# Mutating a minibinder against a Sphingomonas hemerythrin domain-containing protein

Target sequence: MTPLVSDETRLRARENARTQALPNRVVQLIIDDHNRIERAFEAVRSASTAESQRGAELELANLLNGHAAAEETVIYPELVDNSQHGAAFMGYEEQAATKVQLALLSKLEPLTQDYLDKLEHIRGAVTHHMYQEENSWLVTLERGLLSDDRVRVRARYKEEMRRFAAPAAENERGEDERSVMSWGGAWSDALTG

Starting binder: MREEVDDFLRRTGLTEGRLMMLFMAFLYRKGISEEEVERSPKEEVRKLIREMLQVYDYLFFSQ

This is the structural model for those sequences.
């Protein structure tokens, strides 16, 4: 069901996003991460032993988790503030789906066709997600940000990427942000007996 | 409800914080505001959470 966009169209969208002449652009940092993710997928696909494929898979998962955490912490709230609610919530959903699919991949035997098929399915979904960001969501966001906000958002994204670069760093931050939601009390009450 | 949520988190590998973000997405799609949830009876919030879990269980595991 995922719409297919040609590589030419996707790469043109990336080039367009990259070449906009705005100072202090967070989009360039995000594109750099997207390129790293693409290389990480290729490293998994091209691994020739079960051990090396598992190692590359772990690196891909860590990179995707850190990138997603930085976007969810910094970028997607800004999309909401810029009235891009549908994009923000689609982003949260797509990144959660990717995390689930990576967990399923980790249960498949390396080097098998089932593994490679799942890996390609995940790669396609992630590639489309990155295209949505580069073609539309981030360009629209940057147009809606004041220049001081662009500086702040870029700096915040850079800091969160550094914070989430290692797997051990992800835990406490997410729980703190959850606790500040206005409906968090209702959520907690619903979960208690 | 805690058991249902914990089971879903275990099966998906998601954190509770991320599941709460999915709940926001679910509410948005239904046209239910955060304010409405804040003032909703406990049992109505439970119903919404169960519906959300069913929707995302289907989306994540029916592929």
């Amino acid at each position: 069901m995922t719409p297919l966009v040609s590589d030419e169209t996707r790469l043109r969208a990336r080039e367009n996003a990259r070449t906009q002449a705005l100072p202090n652009r967070v989009v360039q940092l995000i594109i750099d991460d997207h390129n790293r993710i693409e290389r990480a997928f290729e490293a998994v696909r091209s691994a020739s032993t079960a051990e090396s494929q598992r190692g590359a898979e772990l690196e891909l998962a860590n990179l995707l988790n850190g990138h997603a955490a930085a976007e969810e912490t910094v970028i997607y709230p800004e999309l909401v503030d810029n009235s891009q609610h549908g994009a923000a919530f689609m982003g949260y959903e797509e990144q959660a789906a990717t995390k689930v699919q990576l967990a399923l991949l980790s249960k498949l035997e390396p080097l098998t066709q089932d593994y490679l098929d799942k890996l390609e399915h995940i790669r396609g979904a992630v590639t489309h997600h990155m295209y949505q960001e580069e073609n539309s969501w981030l360009v629209t966001l940057e147009r809606g940000l004041l220049s001081d906000d662009r500086v702040r958002v870029r700096a915040r994204y850079k800091e969160e990427m550094r914070r989430f670069a290692a797997p051990a760093a992800e835990n406490e931050r997410g729980e703190d942000e959850r606790s500040v939601m206005s409906w968090g009390g209702a959520w907690s009450d619903a979960l208690t007996g | 409800m805690r058991e249902e949520v914990d089971d879903f988190l275990r099966r998906t590998g998601l954190t509770e914080g991320r599941l709460m973000m999915l709940f926001m997405a679910f509410l948005y799609r239904k046209g239910i505001s955060e304010e409405e949830v804040e003032r909703s009876p406990k049992e109505e919030v439970r119903k919404l959470i169960r519906e959300m879990l069913q929707v995302y269980d289907y989306l994540f595991f029916s592929q």

Every structure and binding outcome here is predicted by computation, not measured.

## M24F

What does an aromatic ring do at position 24? M24F, in binder helix 2, ranks about level with the starting design, which remains the incumbent. The ring keeps methionine's contacts with target F89 and W183 but loses M181, so the added bulk brings no evident benefit.

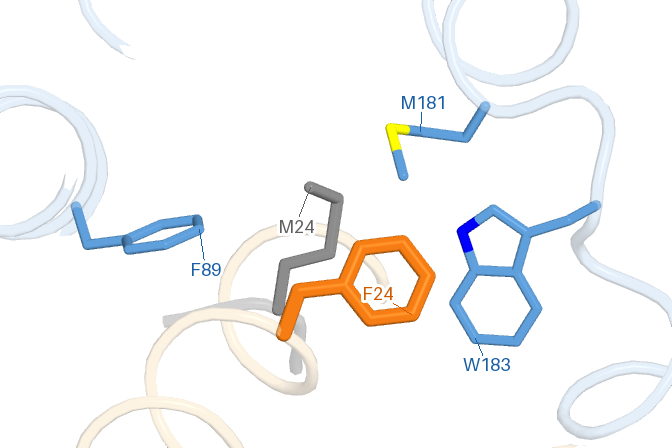
M24F beside target F89, M181 and W183, with the old side chain gray, the new one orange and target residues blue. In every panel, a dashed line is a polar contact in that particular model; the text counts only contacts that most of the models share.

## A25H

How does a larger residue fare at position 25? A25H scores below the incumbent and is dropped. This helix 2 alanine nestles against target F89 and E93, whereas histidine keeps only F89. The spot probably suits a small side chain.

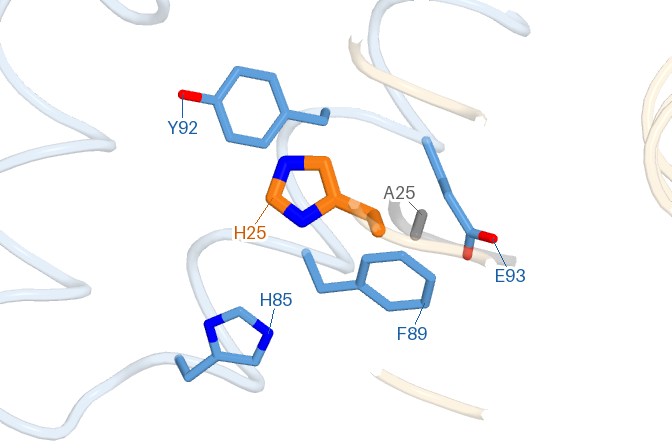
A25H with target H85, F89, Y92 and E93.

## E16K + Y28M

What follows from reversing a charge and removing a ring in helix 2? E16K + Y28M is predicted to weaken binding. Lysine loses glutamate's hydrogen bond to target W187 and finds no lasting partner. Methionine retains tyrosine's contacts with target H85, G86 and F89, but either mutation could be responsible.

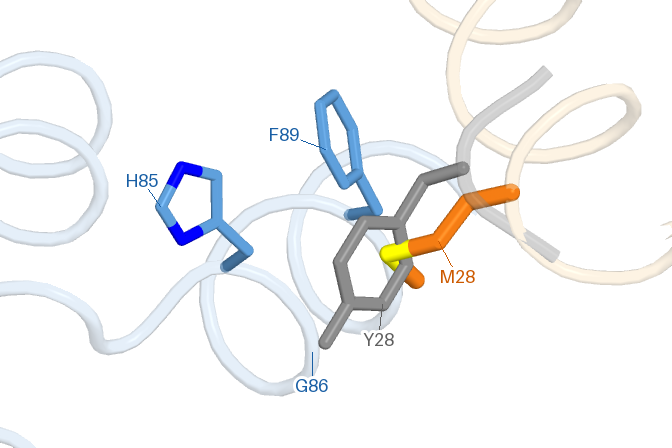
Y28M with target H85, G86 and F89.

## R2T + K42F + F60Y

What happens when two positive charges go and a hydroxyl joins a ring? R2T + K42F + F60Y ranks worse. Near the binder's N-terminus, threonine still hydrogen-bonds to target L191 but no longer packs against it. In helix 4, F42 trades target A190 and T192 for G193, while Y60 gives up target A96 and bonds to the E93 backbone. These effects cannot be separated.

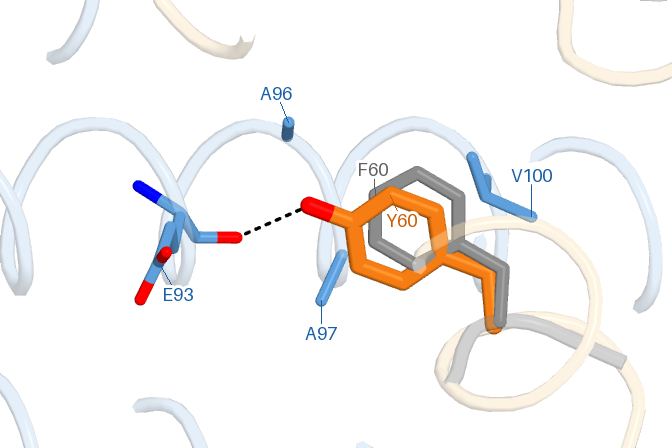
F60Y with target E93, A96, A97 and V100.

## L22K

Does a charge suit position 22? L22K scores far below the incumbent, and the binder can no longer be placed reliably. The helix 2 leucine lies against target E93 and A96. Although lysine could in principle pair with that glutamate, burying its charge probably costs too much.

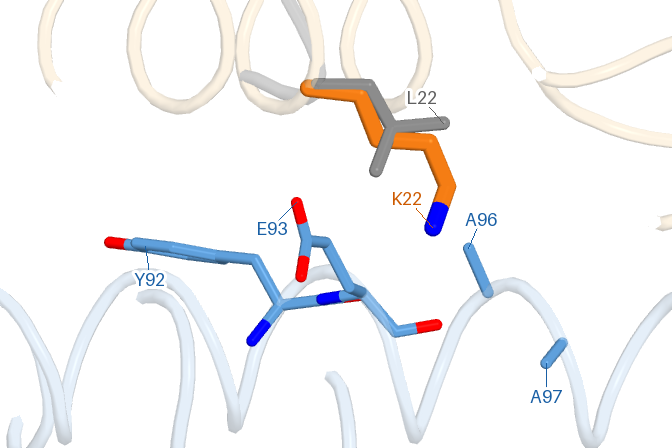
L22K laid onto the earlier pose, with target Y92, E93, A96 and A97.

## R18K + M20V + Y56E

What do three smaller side chains change? R18K + M20V + Y56E ranks about the same and is not kept. In helix 2, lysine preserves the salt bridge to target E72, while valine retains target W187 but loses R178, M181 and W183. In helix 4, E56 replaces a hydrogen bond to target E93 with a nearby like charge. The contacts do not readily explain this tolerance.

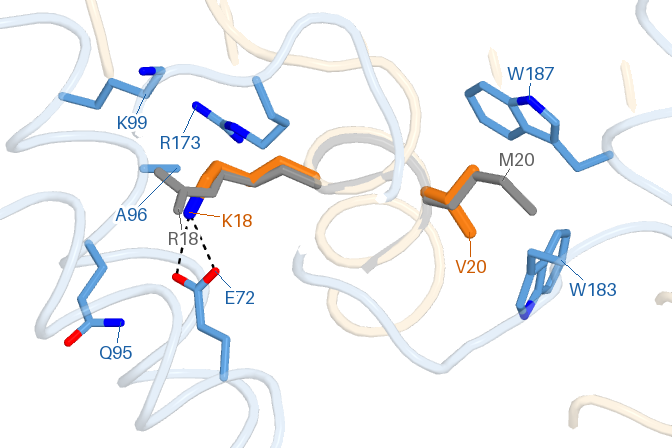
M20V and R18K with target residues including E72, A96, W183 and W187.

## E16D

Does the length of the acid at position 16 matter? E16D leaves predicted binding essentially unchanged, and the incumbent stays. Aspartate only grazes target R178 and W187, suggesting that glutamate's hydrogen bond to that tryptophan is dispensable.

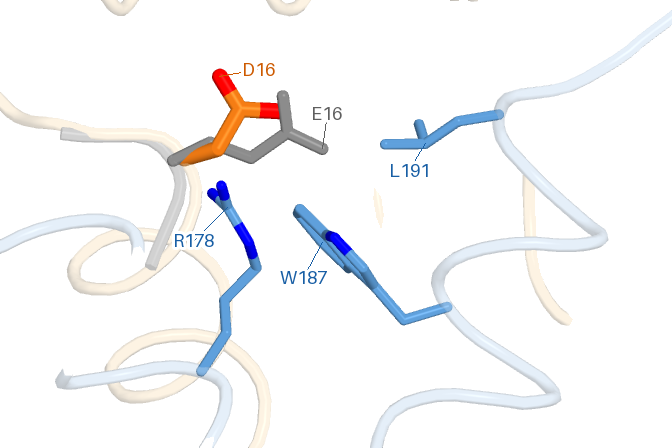
E16D with target R178, W187 and L191.

## R2A + E34T + F61T

What comes of trimming three scattered positions? With R2A + E34T + F61T, the modelled interaction gets much weaker and no dependable pose emerges. In the incumbent, binder R2 touches target L191, E34 in helix 3 touches target W183, and F61 in helix 4 touches target V100. Any of these may be an important support.

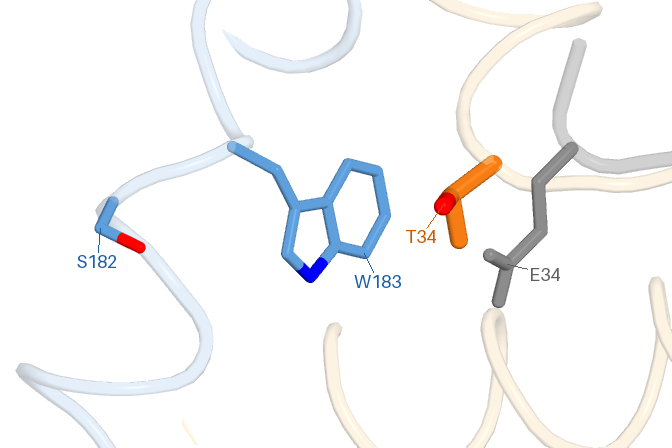
E34T with target S182 and W183.

## L14E + E38Y + V45N

How does redistributing polar and nonpolar residues play out? L14E + E38Y + V45N ranks far worse, leaving the binder's placement uncertain. In the incumbent, loop residue L14 and helix 4 residue V45 cover target A96 and A190, whose methyl groups offer polar replacements little. Helix 3 also gives up the glutamate that bonds to target S182, so the cause is unresolved.

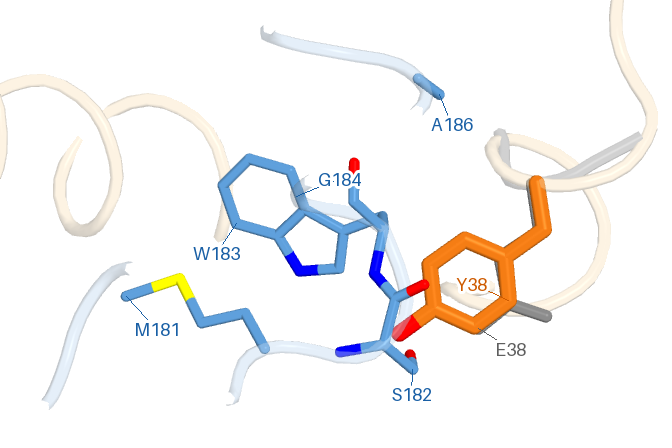
E38Y laid onto the earlier pose, with target M181, S182, W183, G184 and A186.

## R2W + F60L

What if one end of the binder gains a ring and the other loses one? R2W + F60L is predicted to impair binding severely, with no trustworthy pose. The incumbent's R2 holds target L191, and its F60 spans target A96, A97 and V100. Leucine may cover that patch less well, though the bulky tryptophan could equally be at fault.

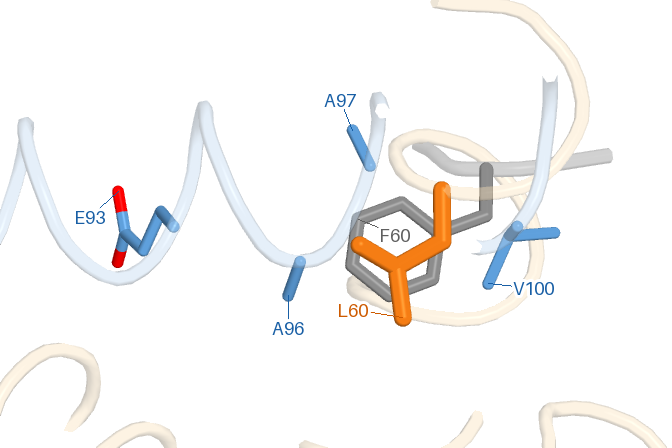
F60L with target E93, A96, A97 and V100.

## L19F

How does phenylalanine compare with leucine at position 19? L19F scores below the incumbent. Both residues touch target W187 from helix 2, but binder E16 loses its bond to that tryptophan, and binder M21 and M24 lose target M181. The ring may nudge neighboring surfaces apart.

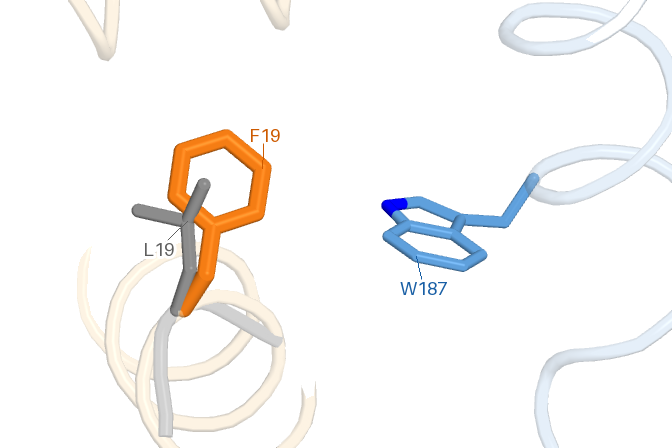
L19F with target W187.

## L14F

What does the same swap do in the loop before helix 2? L14F roughly ties with the incumbent and is not adopted. Leucine touches target A96, and phenylalanine also reaches K99 and V100. Wider contact alone does not guarantee a better rank.

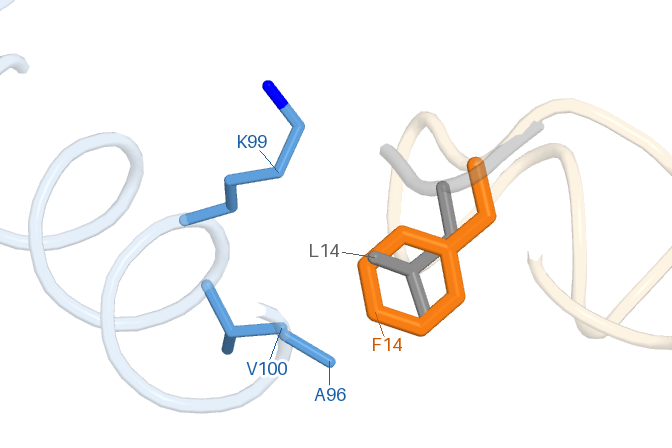
L14F with target A96, K99 and V100.

## E16I + M20R + M24L

What results from changing three successive turns of helix 2? E16I + M20R + M24L is predicted to improve binding and becomes the incumbent. Isoleucine replaces the hydrogen bond to target W187 with nonpolar contact. Arginine gives up target R178 and M181 but bonds to the W183 backbone and stays against W187, while leucine keeps target F89 and W183. Binder E38 also shifts from target S182 to the backbone of G185 and A186. The fit around the two tryptophans may be better, but no single mutation can take the credit.

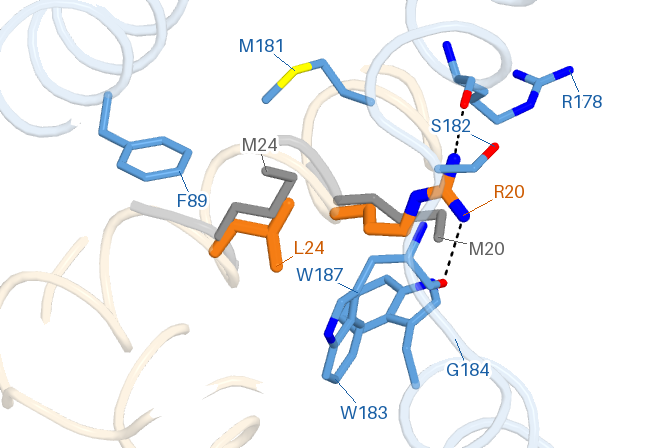
M20R and M24L with target residues including F89, M181, W183 and W187.

## G17R + R18D

What if the arginine moves back one position and an acid takes its place? G17R + R18D scores above the incumbent, and both mutations carry forward. Where glycine has no lasting contact, R17 brushes target T73, E177 and W183. Position 18 lies between opposite target charges: arginine pairs with E72 close to K99, and aspartate pairs with K99 close to E72. The new arrangement may suit this mixed patch better, although the contacts alone do not show why.

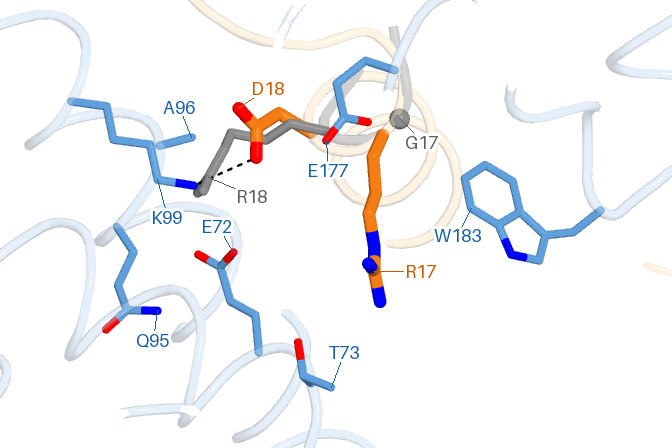
G17R and R18D with target residues including E72, T73, K99 and E177.

## L14F + I16V + F60M

How do three exchanges among nonpolar residues fare? L14F + I16V + F60M ranks far worse than the incumbent, and its pose cannot be trusted. The incumbent's L14 and F60 both cover target A96 and V100, while its I16 only skims target W187 and L191. Since L14F alone is neutral in the starting design, losing the F60 ring is a plausible cause, though no variant isolates it.

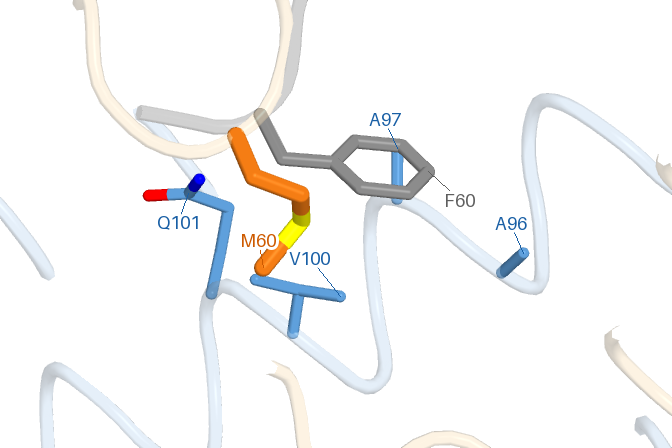
F60M laid onto the earlier pose, with target A96, A97, V100 and Q101.

## R17D

Does the sign of the charge at position 17 matter? With R17D the modelled interaction holds about steady, so arginine stays. Aspartate exchanges faint contacts with target T73, E177 and W183 for an equally faint one with R173. The earlier gain therefore seems not to require a positive charge here.

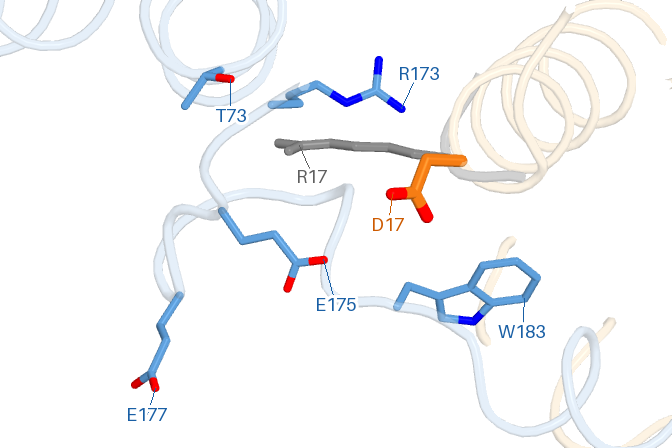
R17D with target T73, R173, E175, E177 and W183.

## M21L

What does a branched side chain do at position 21? M21L is predicted to strengthen binding and is kept. In the middle of helix 2, leucine retains methionine's contact with target Y92 and adds E72. Nearby, binder R17 gains a hydrogen bond to target T73 and binder D18 settles against target K99, although binder K42 loses its bond to target T192. The less flexible leucine may seat this stretch of helix more snugly.

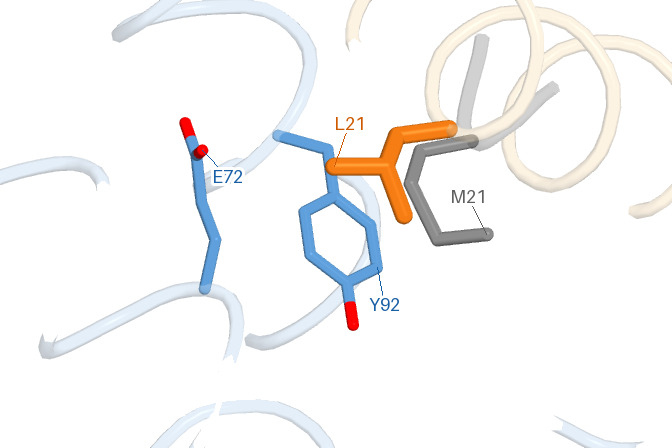
M21L with target E72 and Y92.

## E16I + G17R + R18D + M20R + M21L + M24L

The best design overall carries these six mutations, all in helix 2. It ranks far better than the start, and its interface is predicted with confidence.

Final binder: MREEVDDFLRRTGLTIRDLRLLFLAFLYRKGISEEEVERSPKEEVRKLIREMLQVYDYLFFSQ

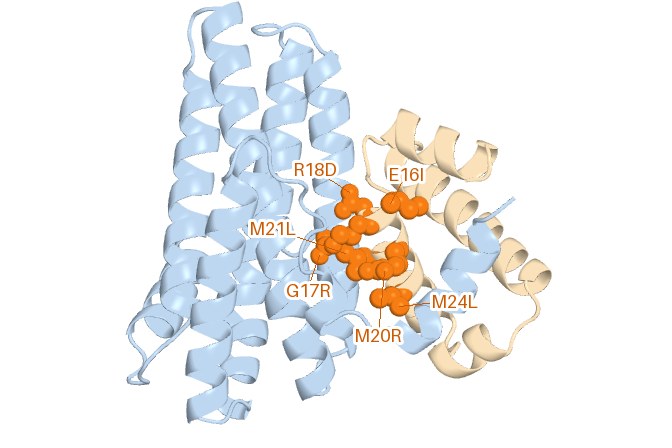
The final complex, with the target pale blue, the binder pale orange and side chains that differ from the start as orange spheres.

## What this target wants from a binder

The predictions favor a largely nonpolar face on binder helix 2: L19 against target W187, L21 against Y92 and E72, L22 against E93 and A96, and a small A25 against F89 and E93. Single mutations support each of these choices. Position 24 accepts several hydrophobic side chains between target F89 and W183.

Around that face, the best design pairs binder R17, D18 and R29 with target E72, K99 and E93, respectively, and lays binder R20 along target W183 and W187. Position 17 tolerates either charge. Evidence from combined mutations, which is less certain, favors keeping aromatic F60 and F61 over the target V100 patch, nonpolar residues at binder positions 14 and 45, and binder R2, Y28, E34, E38 and K42.

The predictions disfavor lysine at position 22 and extra bulk at 19 or 25. Replacing binder R2 or F60 also looks risky: every variant that does so ranks worse, though always alongside other mutations.